# Mutating a minibinder against a Bacteroidota response regulator

The target is a response regulator from Bacteroidota.

Target sequence: MNDNHLSVILADDDKDDCLLFKEALEELSLPTQLVTVYHGEQLMQLLNKESPLPDVLFLDLNMPRKNGFECLVEIKSSEKLKQLPVIIFSTSLEPEIVNKLHQDGAYLYIRKPNKFEQLTKLLYLALTAVAEDNSVQPSKENFVLTGNIK

Starting binder sequence: HPETPAERSAELDRILLKFAVKKARLYKATGDPDYKEKYERYYEYMKDPKVKARFLRLLAEIEASQ

Predicted complex (target, then binder):
């Protein structure tokens, strides 16, 4: 496959949310290739089998078989996989959960937004951040990605 | 034949209505709040006020059913 596309994996057990993510991604003018997986065991099989690694993983927390918390720990414990930027994509914004995921090595945290145009904006911001420099985890203050100006 | 922005927006609203109704029925059947979070978010994604109004009428019917 040529490398002028960002290789994106979405792990999310809800096929409707997966389709809406794909729709939002296609509204961006960024060339991407999307692969979706629907549970944590499928994700880990794909990551351990595939070479080269994707450019970014968007990871839902609530999946069957192996949840997103377990997947994150496993990814960041693997010498092969630990450099993969993992972006949490969840409906929750509980501070204890957010702090734990930052400590476990997630790159960014996105709360699923209430507006579709905010979804496209957040995906654009996340993908440009990954493309520019993902070697250093953002600080706690910059971990939760927001598209809002307050 | 490429879609216009208006045609694409209408197609997305049609998809959102279908998905929101499906989640509302799942919420009625199971009580799982995850389905309610999803249909509320899909409702907010809809752009056309007529589609939003149609969802609210269908939701009331679903909530009233056994």
């Amino acid at each position: 496959m040529n490398d002028n596309h960002l290789s994106v994996i979405l792990a999310d057990d809800d096929k409707d949310d997966c389709l809406l993510f794909k729709e939002a991604l296609e509204e961006l003018s960024l060339p991407t290739q999307l692969v979706t997986v629907y549970h944590g065991e499928q994700l880990m099989q794909l990551l351990n089998k595939e070479s080269p690694l994707p450019d970014v993983l968007f990871l839902d927390l609530n999946m069957p078989r192996k949840n997103g918390f377990e997947c994150l720990v496993e990814i960041k414990s693997s010498e092969k996989l630990k450099q993969l930027p993992v972006i949490i994509f969840s409906t929750s914004l509980e501070p204890e959960i957010v702090n734990k995921l930052h400590q476990d090595g997630a790159y960014l945290y996105i709360r699923k937004p209430n507006k579709f145009e905010q979804l496209t904006k957040l995906l654009y911001l996340a993908l440009t951040a990954v493309a520019e420099d993902n070697s250093v985890q953002p600080s706690k203050e910059n971990f939760v990605l927001t598209g809002n100006i307050k | 034949h490429p879609e216009t922005p208006a045609e694409r927006s209408a197609e997305l609203d049609r998809i959102l209505l279908k998905f929101a109704v499906k989640k509302a029925r799942l919420y009625k059947a199971t009580g799982d709040p995850d389905y309610k979070e999803k249909y509320e978010r899909y409702y907010e994604y809809m752009k056309d006020p007529k589609v939003k109004a149609r969802f609210l009428r269908l939701l009331a019917e679903i909530e009233a059913s056994q």

All structures and outcomes here are computed predictions, with no experimental measurement behind them.

## 1. Tyr42Ala

Tyr42, in the binder's second helix, lies against target Asp16, Asp17 and Leu20 and hydrogen-bonds to Asp17. Relative to the starting design, the predicted outcome of Tyr42Ala is a loss of target engagement.

The mutant cannot be placed reliably on the target, probably because alanine supplies neither the ring's broad surface nor its hydroxyl. Tyr42 stays.

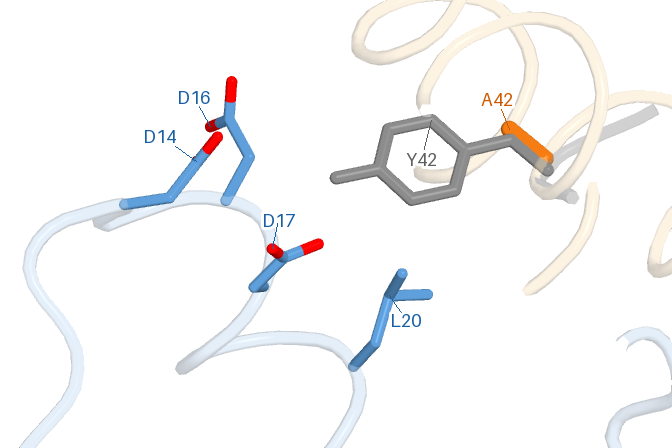
Tyr42Ala, with the old side chain in gray, the new one in orange, and target Asp14, Asp16, Asp17 and Leu20 in blue. Dashes in these pictures mark polar contacts in a single prediction; the text goes by what most predictions agree on, which may be fewer bonds.

## 2. Tyr45Met

One turn along, binder Tyr45 contacts target Asn114, Lys115 and Phe116 and hydrogen-bonds to the backbone of Pro113. Computed against the starting design, Tyr45Met is negative for binding.

No dependable bound structure emerges. Methionine is hydrophobic, but it likely cannot replace a rigid ring that also donates a hydrogen bond.

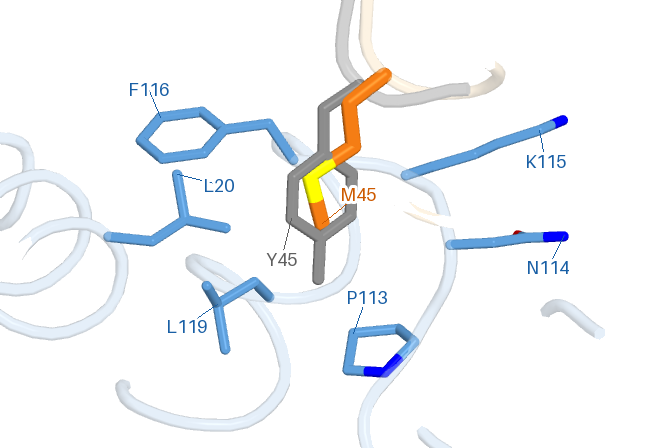
Tyr45Met beside target Leu20 and Pro113 through Phe116.

## 3. Glu44Gly

Glu44, also in the binder's second helix, forms a salt bridge with target Lys115. The computed verdict on Glu44Gly is a large gain.

Glycine only grazes target Asn114 and Lys115, but contacts appear elsewhere: binder Ile15, Arg41 and Tyr45 now reach target Leu19, Pro113 and Leu20, respectively. Removing the side chain may let the binder settle more closely, outweighing the lost salt bridge. This mutant becomes the best design so far.

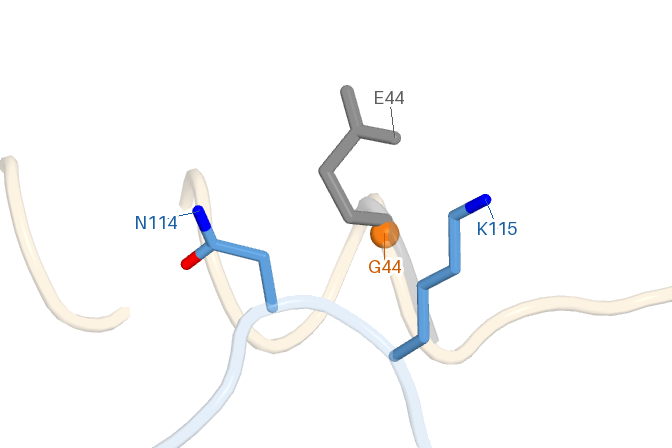
Glu44Gly with target Asn114 and Lys115.

## 4. Tyr45Glu

Binder Tyr45 now touches target Leu20 as well as the stretch from Pro113 to Phe116. Calculations indicate that Tyr45Glu strongly disfavors complex formation compared with the best design so far.

The binder's placement becomes uncertain. A carboxylate is presumably costly to bury beside target Leu20 and Phe116, and it cannot donate a hydrogen bond to a backbone carbonyl.

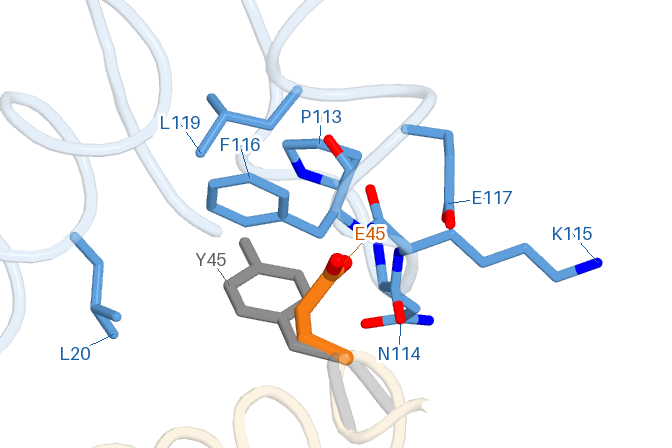
Tyr45Glu laid onto the earlier design's pose, near target Leu20 and Pro113 through Glu117.

## 5. Tyr45Val

Valine replaces the same binder tyrosine, which lies against target Leu20 and Phe116. With Tyr45Val, the binder is expected to bind far less avidly.

The prediction settles on no clear binding arrangement. Hydrophobicity alone seems insufficient here, and short, branched valine probably cannot span the surface that tyrosine covers.

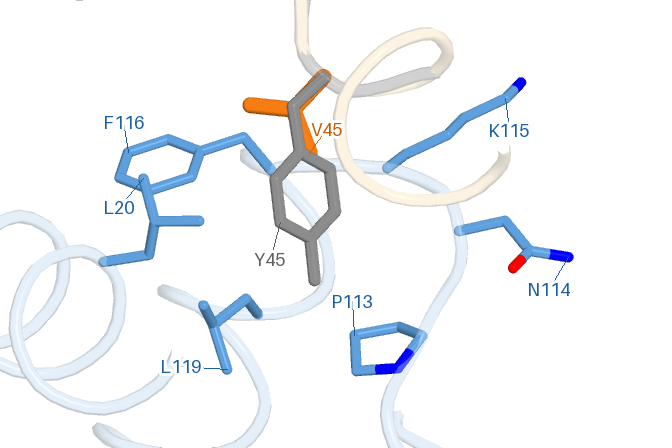
Tyr45Val superimposed on the earlier design's pose, with target Leu20 and Pro113 through Phe116.

## 6. Arg41Met

Arg41, in the binder's second helix, forms a salt bridge with target Asp17 and rests against Pro113 and the similarly charged Lys112. The predicted outcome of Arg41Met is a large loss of engagement.

The mutant has no trustworthy position on the target. Pairing with Asp17 apparently matters more than relieving any repulsion from Lys112, and the binder keeps its arginine.

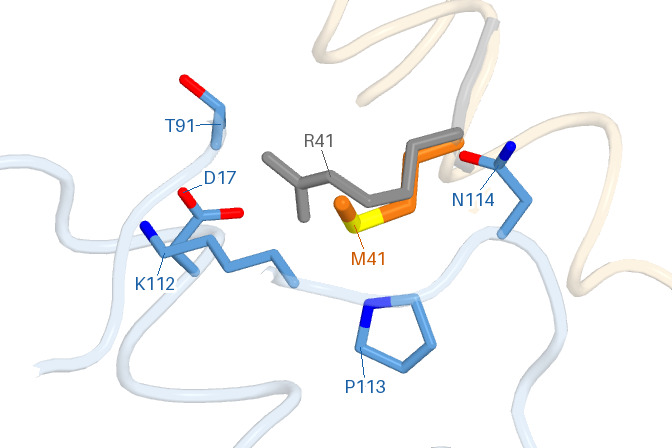
Arg41Met laid onto the earlier design's pose, near target Asp17, Lys112 and Pro113.

## 7. Gly44Leu

Binder Gly44 makes only glancing contact with target Asn114 and Lys115. Computed against the best design so far, Gly44Leu is negative for binding.

Leucine rests against target Asn114, but the contacts that binder Ile15, Arg41 and Tyr45 gained with glycine disappear. This suggests that bulk here props the surfaces apart. Glycine stays.

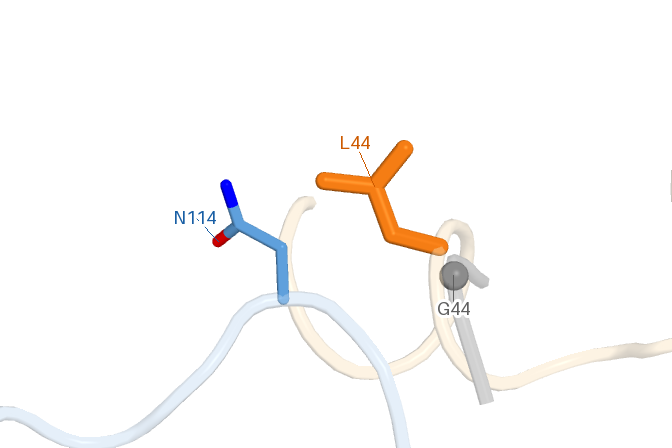
Gly44Leu beside target Asn114.

## 8. Lys23His

Lys23, in the binder's first helix, forms salt bridges with target Asp14 and Asp16 and leans on the latter. The computed verdict on Lys23His is a large loss.

No reliable complex is modelled. Histidine is shorter and mostly uncharged at neutral pH, so it is probably a poor partner for neighboring carboxylates.

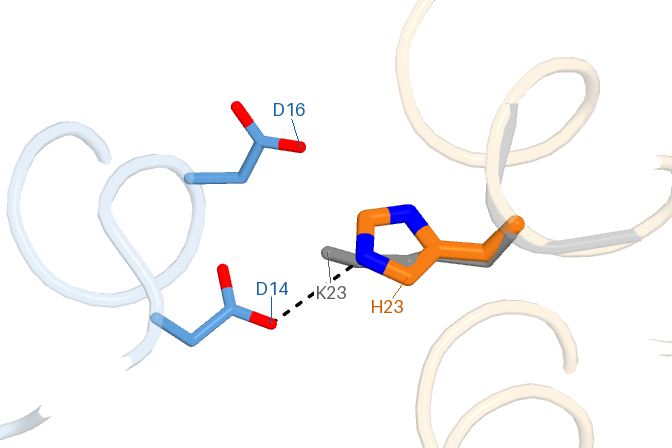
Lys23His with target Asp14 and Asp16.

## 9. Lys47Ser

Lys47, in a binder loop, forms a salt bridge with target Glu117. Calculations indicate that Lys47Ser favors complex formation.

Serine makes no consistent contact with the target, and binder Ile15 loses touch with target Leu19, so the contacts do not explain the gain. Ser47 joins Gly44 in the best design so far.

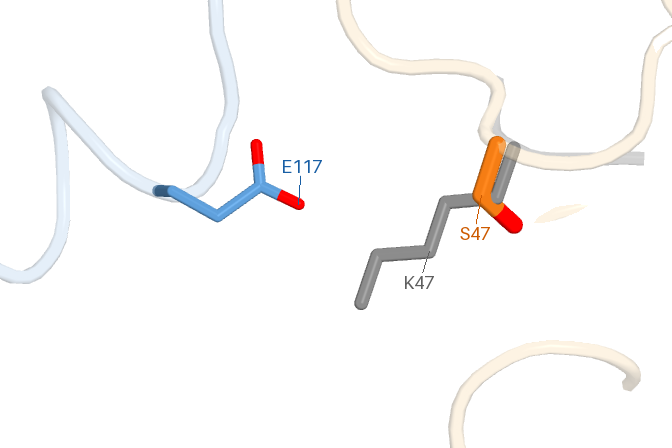
Lys47Ser with target Glu117.

## 10. Lys23His with Ser47 present

In this background, binder Lys23 still bridges target Asp14 and Asp16. With Lys23His, the binder is predicted to bind much less avidly.

Histidine hydrogen-bonds to target Asp14 and touches Asp16, while binder Arg8 gains packing against target Glu27. Neither salt bridge at position 23 survives, which suggests that a hydrogen bond cannot substitute for positive charge here. Lysine stays.

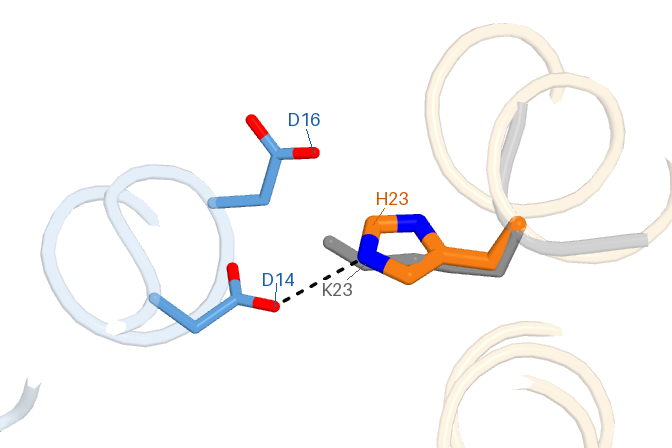
Lys23His beside target Asp14 and Asp16.

## 11. Glu11Arg

Glu11, in the binder's first helix, has no persistent partner on the target. The predicted outcome of Glu11Arg is a large improvement in engagement.

Arginine forms a salt bridge with target Glu23. Binder Arg8 also gains packing against target Glu27, and binder Ile15 returns to target Leu19. Reversing the charge likely suits the acidic face of this target helix. Arg11 is carried forward with Gly44 and Ser47.

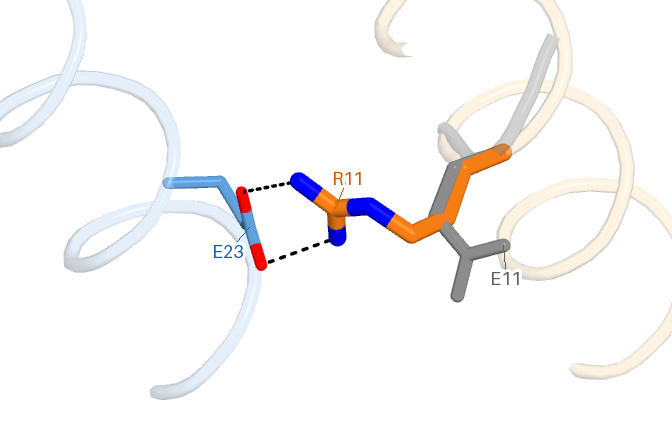
Glu11Arg with target Glu23.

## 12. Tyr45Glu with Arg11 and Ser47 present

Binder Tyr45 retains its hydrogen bond to target Pro113 and its contacts with Leu20 and Asn114 through Phe116. Computed against the best design so far, Tyr45Glu is strongly negative for binding.

Again, the binder cannot be positioned with confidence. The gains elsewhere apparently do not compensate for putting a charge where the ring sat.

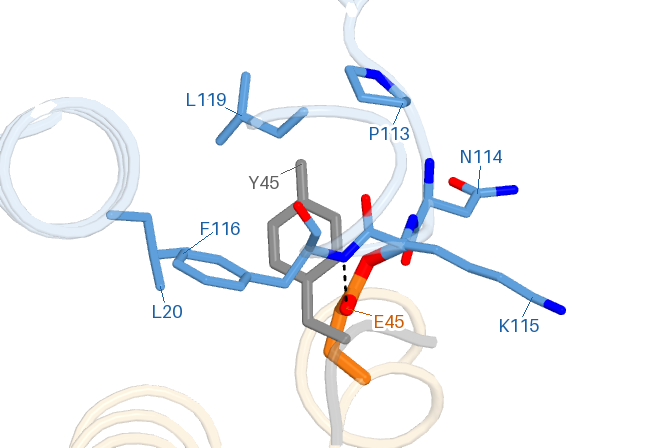
Tyr45Glu near target Leu20 and Pro113 through Phe116.

## 13. Phe19Met

Phe19, in the binder's first helix, covers target Asp16, Leu19 and Leu20. The computed verdict on Phe19Met is roughly neutral.

Methionine touches the same residues, although binder Ile15 slips off target Leu19. The site seems to accept hydrophobic bulk without requiring a ring. With no clear gain, Phe19 stays.

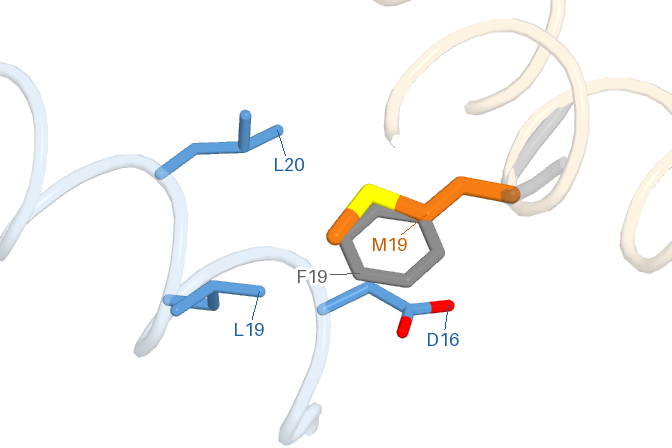
Phe19Met with target Asp16, Leu19 and Leu20.

## 14. Arg41Gly

Binder Arg41 still pairs with target Asp17 and lies along Lys112 and Pro113. Calculations indicate that Arg41Gly strongly disfavors complex formation.

Glycine merely brushes target Asn114. Binder Lys38 picks up target Asp17 while approaching the positive Lys112, and binder Glu37 hydrogen-bonds to target Thr91. Meanwhile, binder Tyr42 and Tyr45 lose contact with target Asp16 and Leu20, respectively. Together with the methionine result, this suggests that arginine's combination of charge and reach is hard to replace.

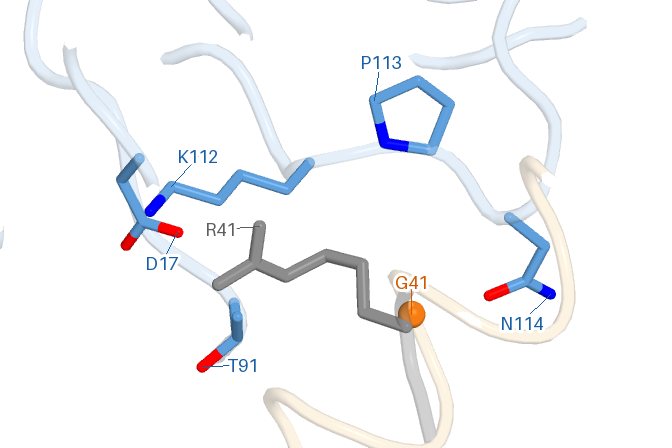
Arg41Gly with target Asp17, Thr91 and Lys112 through Asn114.

## 15. Arg8Lys

Arg8, in the binder's first helix, forms salt bridges with target Glu23 and Glu27, hydrogen-bonds to the Glu23 backbone and rests against Glu27. With Arg8Lys, the binder is expected to bind about as before.

Lysine keeps only the Glu27 contacts. That may suffice because binder Arg11 already pairs with target Glu23. Arg8 is retained.

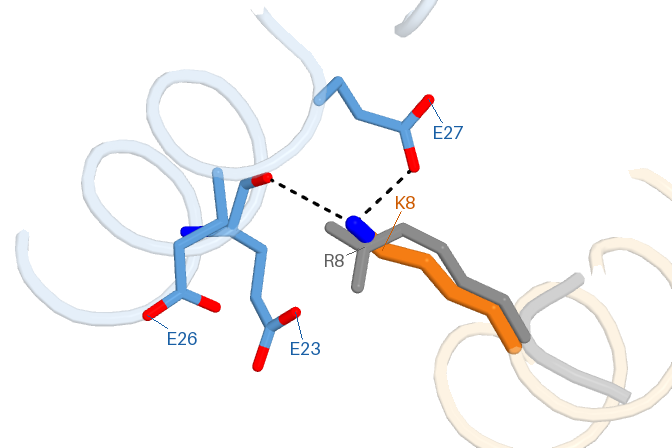
Arg8Lys with target Glu23, Glu26 and Glu27.

## 16. Phe19Leu

Leucine replaces binder Phe19, which sits over target Asp16, Leu19 and Leu20. The predicted outcome of Phe19Leu is essentially no change in engagement.

The new side chain reaches target Asp16 and Leu20, but both it and binder Ile15 miss target Leu19. That contact appears dispensable while the remaining packing holds. The mutation is not carried forward.

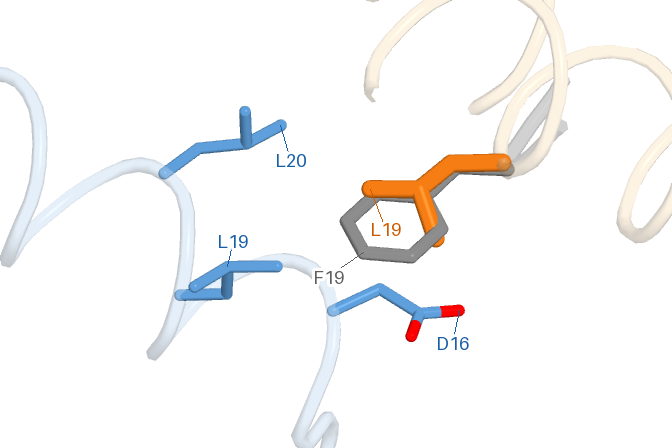
Phe19Leu beside target Asp16, Leu19 and Leu20.

## 17. Gly44Arg

Binder Gly44 still only skims target Asn114 and Lys115. Computed against the best design so far, Gly44Arg is negative for binding.

Arginine lies against target Asn114 and hydrogen-bonds to it, but binder Arg41 loses target Pro113, and binder Lys52 moves away from the like-charged target Lys115. As with glutamate and leucine, a local contact seems to come at the expense of the overall fit.

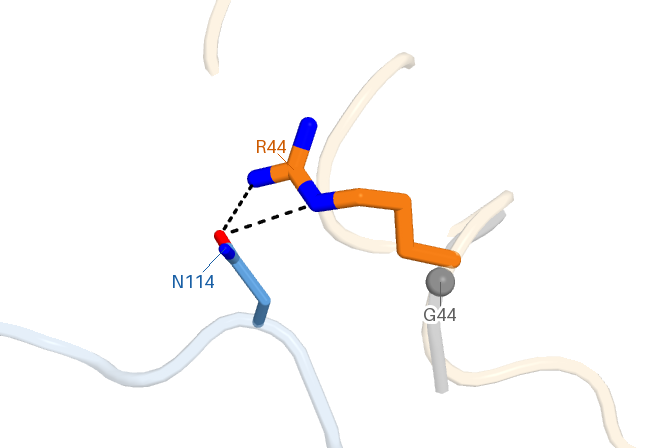
Gly44Arg with target Asn114.

## 18. His1Gln

His1, in the loop at the binder's N-terminus, makes no lasting target contact. The computed verdict on His1Gln is about neutral.

Glutamine finds no partner either, presumably because the position lies outside the interface. His1 stays.

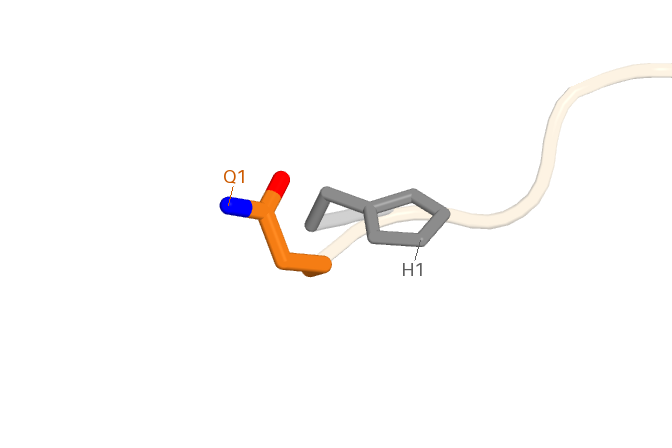
His1Gln, with no target residue near enough to be drawn.

## What this target wants from a binder

The best design overall carries Glu11Arg, Glu44Gly and Lys47Ser. It ranks far above the starting design, and its interface is predicted with confidence.

Final binder sequence: HPETPAERSARLDRILLKFAVKKARLYKATGDPDYKEKYERYYGYMSDPKVKARFLRLLAEIEASQ

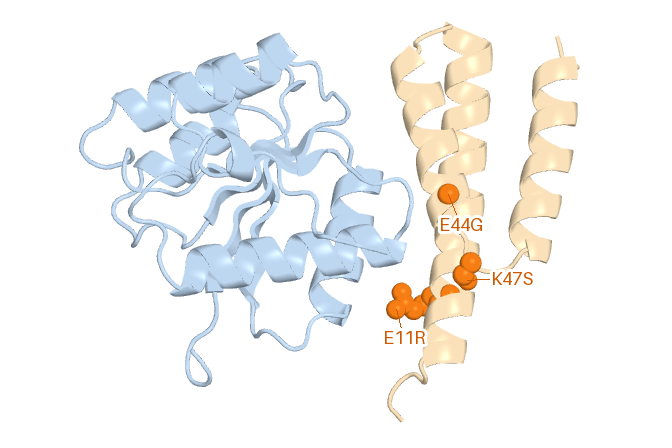
The final complex, with the target in pale blue, the binder in pale orange and the side chains that differ from the start as orange spheres.

The predictions favor long, positive side chains facing the target's acidic residues: binder Lys23 at target Asp14 and Asp16, binder Arg41 at target Asp17, and binder Arg11 at target Glu23. Either arginine or lysine at binder position 8 serves target Glu27. Binder Lys22 and Lys38 add salt bridges, though no mutant tests them.

They also favor tyrosine at binder positions 42 and 45, where both rings meet target Leu20 and the residues hydrogen-bond to target Asp17 and the Pro113 backbone, respectively. Binder position 19 is more permissive, accepting phenylalanine, methionine or leucine. Small residues are preferred near the target stretch from Asn114 to Glu117: glycine at binder position 44 and, for unclear reasons, serine at 47.

The predictions argue against replacing either tyrosine, removing the positive charge at binder positions 23 or 41, leaving glutamate at 11, or adding bulk at 44. They also caution against preserving every salt bridge, since the designs without those at 44 and 47 rank higher.